# A nanobody against the helices and strand edge of an ABM domain

This site on an ABM domain-containing protein from Rhodobacterales poses a mixed chemical problem. Its helices put hydrophobic side chains beside charged ones, while a neighbouring strand offers backbone groups for hydrogen bonding. A binder has to cover the greasy patches without burying the polar groups unpaired. Every structure and outcome here reflects a computational prediction, not an experiment.

Target sequence: MTQQVAETVTFTLNAGVTPEQFITLSQASEGFVRSNPGFVFRRLSCGSDGSWTDTVIWKDMQTALEVADSFGKQDFAPALMAAIAPDSVSIRHETILWTLAPN

Starting nanobody: QVQLVETGGGLVQPGGSLRLSCTASGFTFKRSSMYWVRQAPGKGLEWLSGIGSDGDDASYARSVKGRFTISRDNAKNTLYLQMNSLQPDDTAVYFCVKLSSPDPSGRMGFYWGQGTQVTVSS

Here is the predicted structure of the unmutated complex.
Amino acid sequence: MTQQVAETVTFTLNAGVTPEQFITLSQASEGFVRSNPGFVFRRLSCGSDGSWTDTVIWKDMQTALEVADSFGKQDFAPALMAAIAPDSVSIRHETILWTLAPN
Amino acid sequence: QVQLVETGGGLVQPGGSLRLSCTASGFTFKRSSMYWVRQAPGKGLEWLSGIGSDGDDASYARSVKGRFTISRDNAKNTLYLQMNSLQPDDTAVYFCVKLSSPDPSGRMGFYWGQGTQVTVSS
């Protein structure tokens, strides 16, 4: 059985980029993510220390890796990546073994 | 070992053109997304362009769209940046960047080349 995958991206923002500006930049990717038939769920969060986490759940590992490969050719990517401190990015793909959601 | 080596930089007059090359080794080039990034004197990094592994589609920052063209030759393991209508503001160190394949823990990141200097001046 194909298991879902959590893609977790952690990063910090370049100086002068506000949370509101970054959320707007991130929302430009909505169509790209939403239109993929393997898309399951996404959330974007920020800790009080200024560390951001963008999590996307994909139906399987192949989908997650194909999306990562195609990200760089999207028109929204340069502006989004320019907002992120380049040495701060960490990307992980983890198999989801259990989930709980409300009724 | 991943190696990314940029060449083709140099001094050029305003309005001129340059073609940068990035020769890649130590990984399966044809399966990797590739990027060009620059750093102008006293400024932060600017992500200029990205290209997927198949080479058919690319993205560009507004500052270079219409003037710069990213391309790749997977048979030669080489990434290119054609830069036209160069202006003094394009003076920078230009870096070739790749997104890594996941390691055994599932972690990915970016590898950077050493950079090549482009100077646009009279």
């Amino acid at each position: 059985m194909t298991q879902q995958v959590a893609e977790t991206v952690t990063f910090t923002l370049n100086a002068g980029v506000t949370p509101e500006q970054f959320i707007t930049l991130s929302q430009a990717s909505e169509g790209f993510v939403r239109s993929n038939p393997g898309f399951v769920f996404r959330r974007l969060s920020c800790g009080s220390d200024g560390s951001w986490t963008d999590t996307v759940i994909w139906k399987d590992m192949q989908t997650a890796l194909e999306v990562a490969d195609s990200f760089g050719k999207q028109d929204f990517a340069p502006a989004l990546m320019a907002a992120i401190a380049p040495d701060s990015v960490s990307i992980r793909h983890e198999t989801i073994l259990w989930t709980l959601a409300p009724n | 070992q991943v190696q990314l080596v940029e060449t083709g930089g140099g001094l050029v007059q305003p309005g001129g053109s340059l073609r940068l090359s990035c020769t890649a080794s130590g990984f399966t080039f044809k399966r990797s997304s590739m990027y060009w990034v620059r750093q102008a004197p006293g400024k932060g990094l600017e992500w200029l362009s990205g290209i997927g592994s198949d080479g058919d589609d690319a993205s560009y920052a507004r500052s270079v769209k219409g003037r710069f063209t990213i391309s790749r030759d997977n048979a030669k393991n080489t990434l290119y940046l054609q830069m036209n209508s160069l202006q003094p503001d394009d003076t920078a160190v230009y870096f070739c960047v790749k997104l890594s394949s996941p390691d055994p823990s599932g972690r990915m990141g970016f590898y950077w080349g050493q950079g090549t200097q482009v100077t646009v001046s009279s």

Numbering runs sequentially along each chain rather than following an antibody scheme. At the start, the binder's CDR1 and CDR2 meet target D69 and the stretch from G72 to Q74. CDR3 runs along the target strand from I91 to H93, and framework residues rest against target M81 and P86. Each design is made from, and compared with, the best one so far, which I call the working design.

## F110L

F110L is predicted to make the binder far inferior to the starting design. In CDR3, F110 lies against target M81 and V89, and the variant has no reliable pose. Leucine is hydrophobic too, so the patch may need the reach and broad face of the ring.

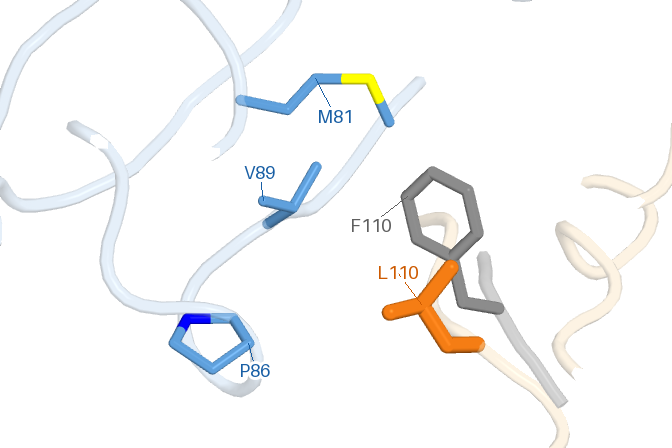
F110L overlaid on the earlier pose near target M81, P86 and V89, with the old side chain gray, the new one orange and target residues blue. Here and below, any dashes link polar atoms that lie close in one sampled model; some don't hold up in repeat predictions, and the text doesn't count them.

## S33I+G52Y

The computed outcome of S33I+G52Y is a large loss of engagement. S33 in CDR1 hydrogen-bonds to target D69, while G52 in CDR2 grazes target D69 and K73. The variant cannot be placed with confidence. Both mutations add bulk close to the helix, so crowding is plausible, but either could be responsible.

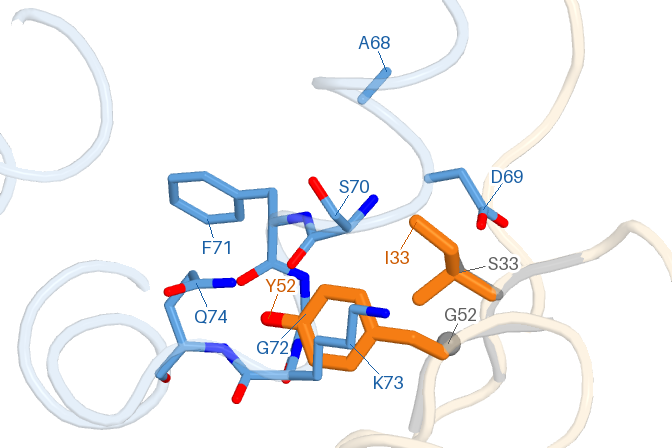
S33I+G52Y overlaid on the earlier pose beside target A68 through Q74.

## M108E

With M108E, modelled binding appears diminished. M108 in CDR3 pairs its backbone with target I91 and also packs against that residue. No dependable pose emerges for glutamate, but I suspect a charge is costly in this largely nonpolar spot.

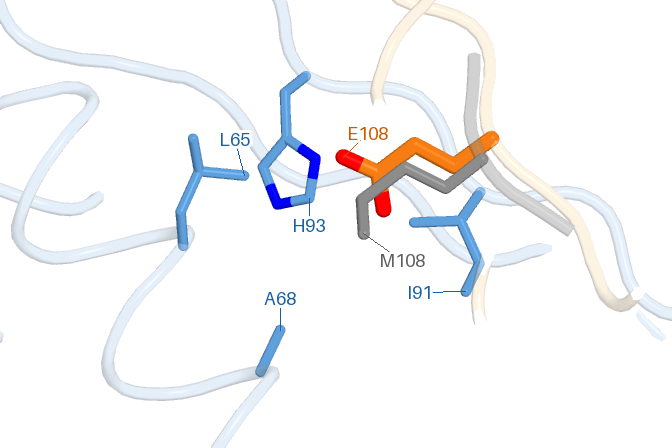
M108E with target L65, A68, I91 and H93.

## S53Y

S53Y is predicted to be strongly affinity-lowering. The CDR2 serine hydrogen-bonds to target D69, and the variant's placement is uncertain. Tyrosine carries its hydroxyl much farther from the backbone, probably too far to make the same bond.

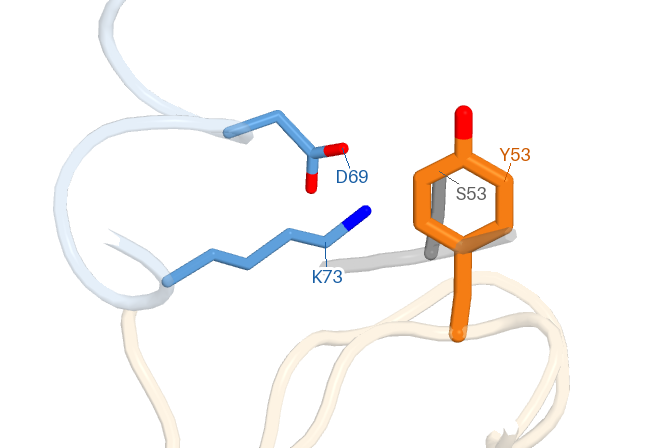
S53Y with target D69 and K73.

## S33Y+G106F

After S33Y+G106F, the binder is expected to bind much more loosely. Binder S33 bonds to target D69, and G106 in CDR3 pairs backbone to backbone with target H93. An aromatic ring could disrupt either close approach, and this pair, which yields no trustworthy pose, cannot tell us which.

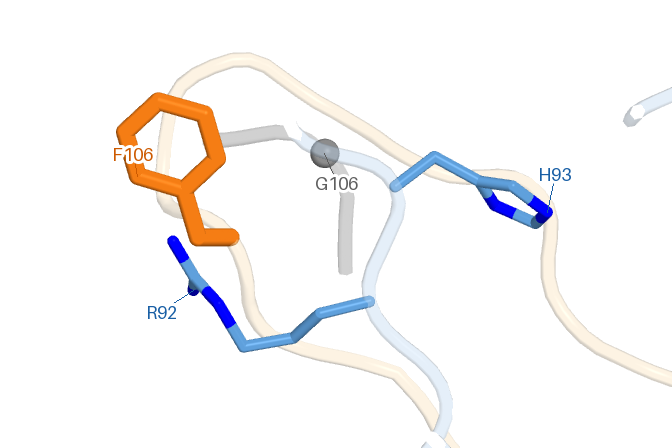
G106F overlaid on the earlier pose near target R92 and H93.

## S59N

Predicted affinity for S59N drops sharply. S59 in CDR2 hydrogen-bonds to the backbone of target G72 and Q74 and nestles against K73 and Q74. The variant has no settled pose. Asparagine is also polar, so the serine's short length and hydroxyl geometry are probably what matter.

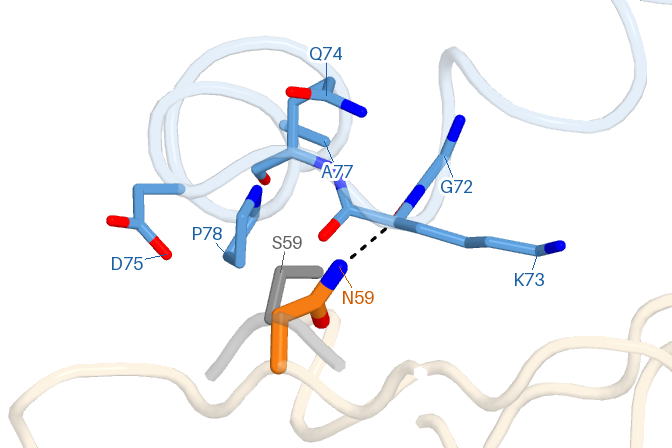
S59N with target G72 through D75, A77 and P78.

## G106N

As modelled, G106N leaves the binder far behind the working design, with no convincing pose. This time the glycine that pairs with target H93 changes alone. It may permit a backbone shape or a closeness that a side chain prevents, which would also fit the design containing G106F.

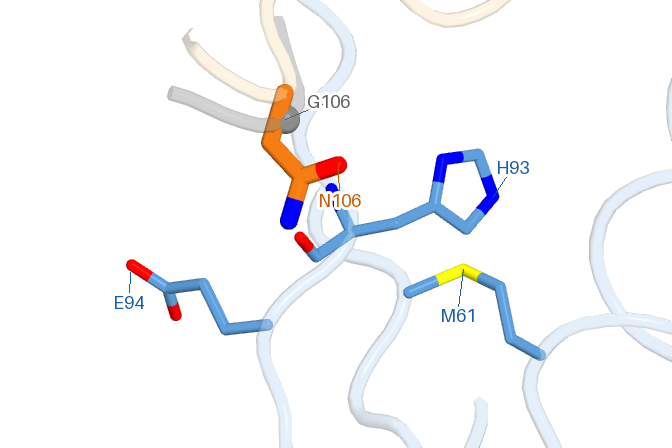
G106N overlaid on the earlier pose near target M61, H93 and E94.

## I51A

The predicted result of I51A is a loss of engagement. I51 in CDR2 makes no persistent target contact and the variant's pose is unresolved, so contacts do not explain this. The residue usually faces the antibody core, and trimming it may loosen the loop's support.

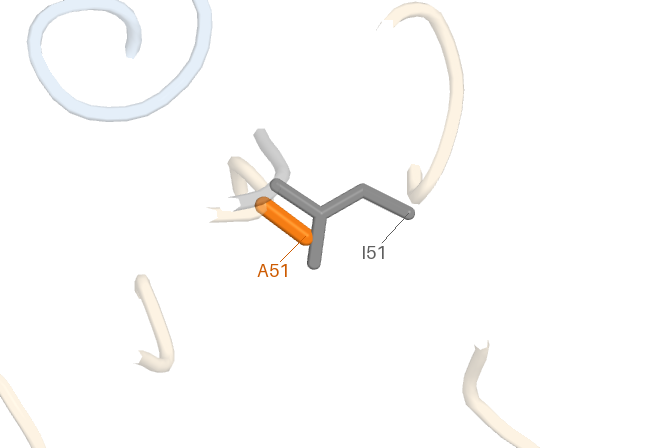
I51A, with no target residue near enough to be drawn.

## G50L

In the presence of G50L, computed binding appears greatly diminished. G50, at the start of CDR2, only brushes target G72 and K73. There is no reliable pose for the variant, but the gap may simply be too narrow for leucine.

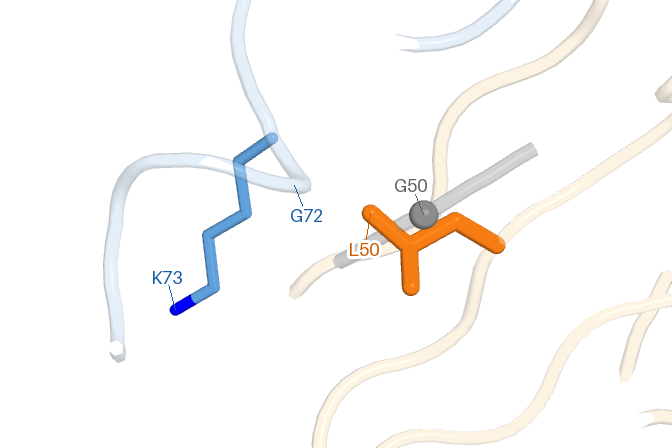
G50L with target G72 and K73.

## S33A

S33A comes out as affinity-enhancing in the prediction. Alanine gives up the hydroxyl's hydrogen bonds to target D69, keeps the bond from its own backbone, and packs against that residue. Binder M108 also gains contact with target L65. A snug methyl group seems to serve better than the hydroxyl, perhaps because it sheds water more easily. This becomes the working design.

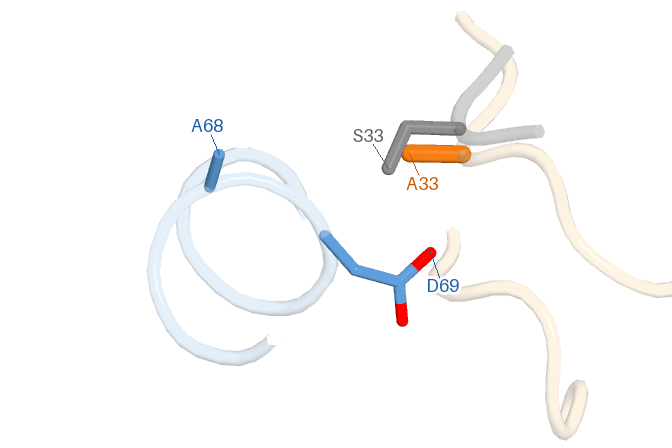
S33A with target A68 and D69.

## A58G+R107Y

After A58G+R107Y, the binder is expected to bind tighter. In CDR3, R107 places a positive charge against target R92. Tyrosine keeps the packing, removes the like charge and adds a hydrogen bond to R92. In CDR2, position 58 goes from skimming target K73 and D75 to skimming only K73, and binder D57 stops packing against K73. Relief of repulsion is the natural explanation, although neither mutation is isolated. Both carry forward.

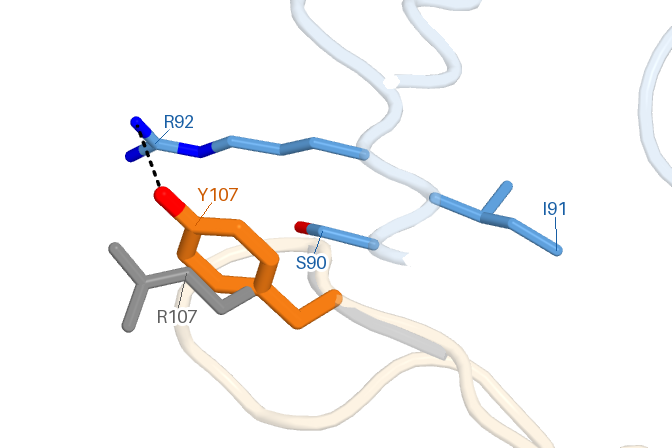
R107Y with target S90, I91 and R92.

## D57G

Predicted affinity for D57G goes up. By now this CDR2 aspartate hardly reaches target K73, and glycine makes no lasting contact, so the contacts offer no explanation. The loop may settle more comfortably with glycine. The mutation joins the working design.

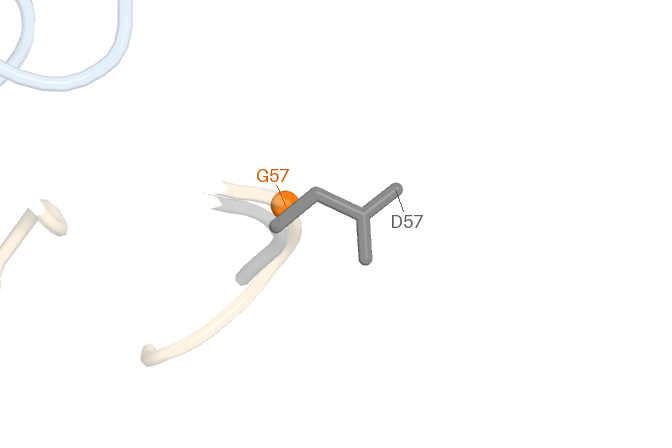
D57G, with no target residue close enough to appear.

## S101G+S105L+Y107F

S101G+S105L+Y107F is predicted to make the binder superior to the working design. Within CDR3, position 101 has no steady target contact before or after, and position 105 keeps its backbone hydrogen bond to target R92. F107 loses the tyrosine's hydrogen bond but still lies against R92, while binder M108 gains contact with target A68. The tyrosine hydroxyl therefore looks dispensable, though no single mutation can take the credit. All three are kept.

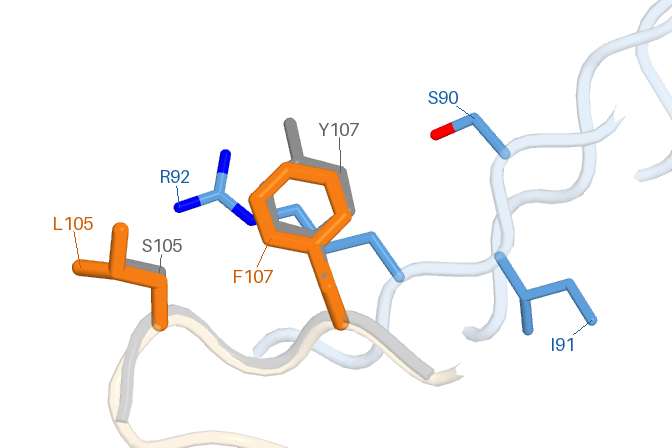
Y107F and S105L with target S90, I91 and R92.

## M108E in the updated design

The computed effect of M108E here is a large loss of engagement. Methionine packs against target A68, I91 and H93 and pairs with the I91 backbone. Glutamate instead touches I91 and R92 and hydrogen-bonds to R92 and H93, without that pairing.

The change spreads: binder L105 and G106 lose their backbone bonds to the strand, and L99 leaves target A68. Binder P102, F110 and W112 gain contacts with target H93, V89 and P86, respectively. My reading is that the carboxylate finds polar partners at the expense of strand alignment, and the new contacts do not compensate.

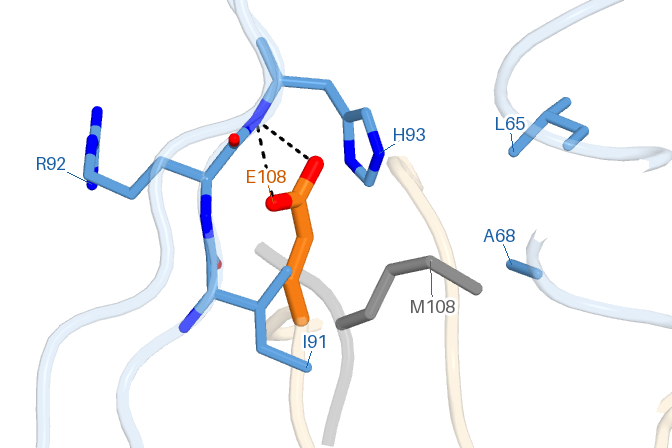
M108E with target L65, A68 and I91 through H93.

## Y35I+G52A+D54I

With Y35I+G52A+D54I, modelled binding appears much weaker. Y35 in CDR1 rests on target G72, while CDR2 residues G52 and D54 lightly touch target K73, with G52 also near D69. The variant has no credible pose. Losing the ring, crowding position 52 or removing an acid near a lysine could each contribute.

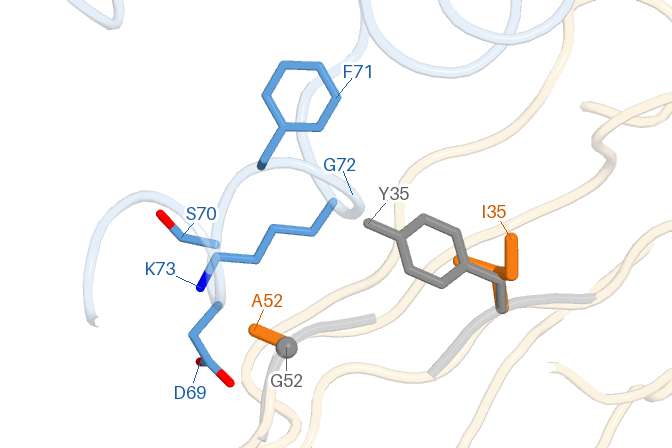
Y35I and G52A overlaid on the earlier pose beside target D69 through K73.

## G52E+L105V

G52E+L105V is computed to be strongly affinity-lowering, and its placement is unreliable. Glutamate at binder position 52 would bring bulk and negative charge near target D69. The branched valine might also disturb the backbone bond from position 105 to target R92. I suspect the glutamate more, but the effects cannot be separated.

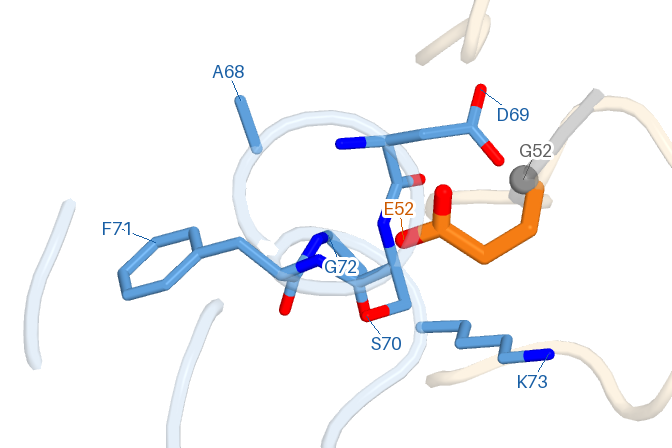
G52E overlaid on the earlier pose beside target A68 through K73.

## F107R+M108G

After F107R+M108G, the binder is predicted to hold much more loosely. The phenylalanine's packing against target R92 gives way to an arginine that only grazes I91 and R92. G108 keeps the backbone pairing with target I91 but loses the methionine's packing against A68, I91 and H93. Elsewhere, binder W47 gains a hydrogen bond to the target M81 backbone, and F110 and W112 pick up target V89 and P86. Backbone pairing seems insufficient without suitable side chains, though each mutation's share is unknown.

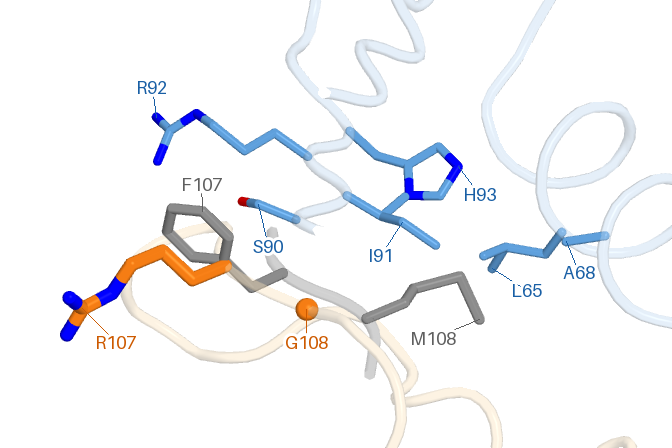
F107R+M108G with target L65, A68 and S90 through H93.

## L105Y

Predicted affinity for L105Y stays about the same. Both residues bond to target R92 through their backbone, which probably explains why this exchange matters little. The working design retains leucine.

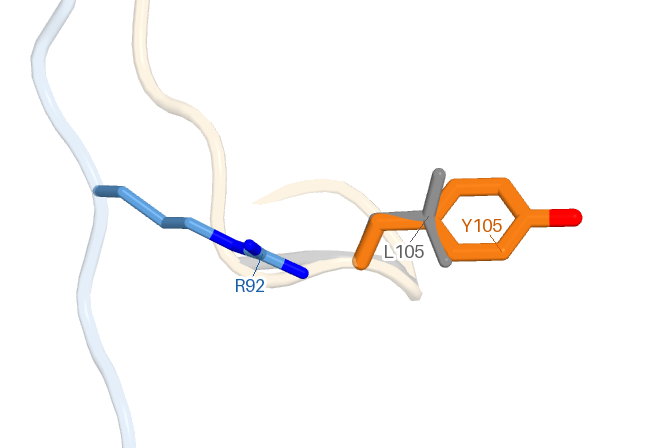
L105Y with target R92.

## Y35K+G52P+F107I

Y35K+G52P+F107I is modelled as far inferior to the working design, with no dependable pose. It removes the binder rings that lie against target G72 and R92, introduces a lysine near target K73, and puts a rigid proline where CDR2 skims the helix. Any of these could account for the loss.

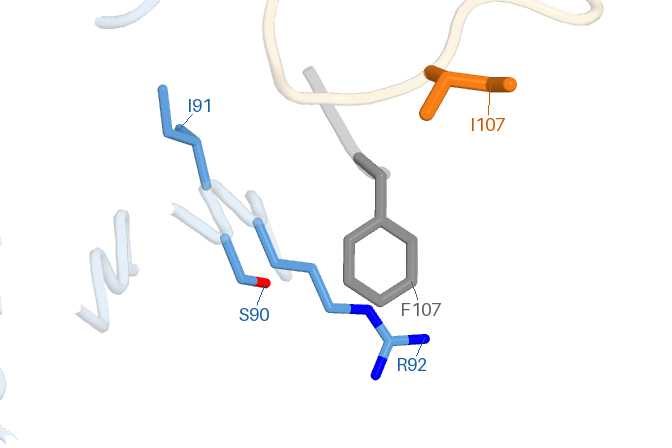
F107I overlaid on the earlier pose near target S90, I91 and R92.

## S33A+D57G+A58G+S101G+S105L+R107F together

The best design overall is the one reached with S101G+S105L+Y107F, which also carries S33A, A58G and D57G. It is predicted to bind far better than the start, and its interface is modelled with confidence.

Final sequence: QVQLVETGGGLVQPGGSLRLSCTASGFTFKRSAMYWVRQAPGKGLEWLSGIGSDGDGGSYARSVKGRFTISRDNAKNTLYLQMNSLQPDDTAVYFCVKLSGPDPLGFMGFYWGQGTQVTVSS

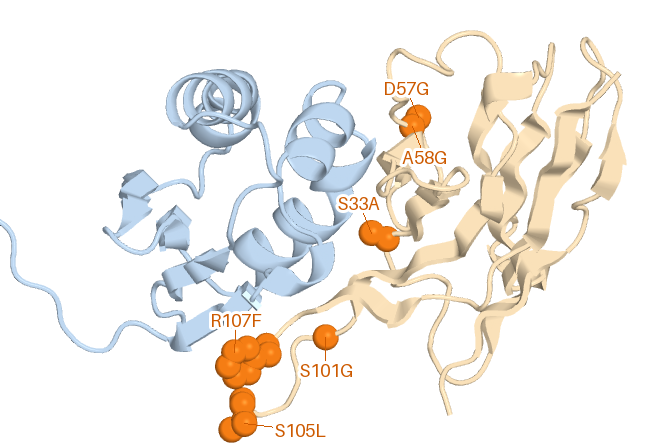
The whole final complex, with the target pale blue, the binder pale orange and side chains that differ from the start as orange spheres.

## What this target wants from a binder

Along the target strand, the predictions favor backbone pairing supported by uncharged packing. That means glycine at binder position 106 opposite target H93, and methionine at 108 against target A68, I91 and H93. An aromatic residue at 107 appears to suit target R92, although that position only ever changes alongside others. Binder position 105 works through its backbone and accepts leucine or tyrosine.

Against the helix and following loop, the predictions favor small binder residues: alanine at 33 and serine at 53 by target D69, serine at 59 by the target G72 backbone, and glycine at 50. Glycine is also the safest choice at 52, though no mutation there is tested alone. Away from direct contact, glycine is preferred to aspartate at 57, and isoleucine to alanine at 51.

Binder F110 is best left aromatic against target M81. Binder Y35, L45, W47, L99 and P102 complete the packing, but their individual contributions are untested. The changes to avoid, as modelled, are added bulk where the binder hugs the target, a side chain at 106, an acid at 108 and, probably, a positive charge facing target R92.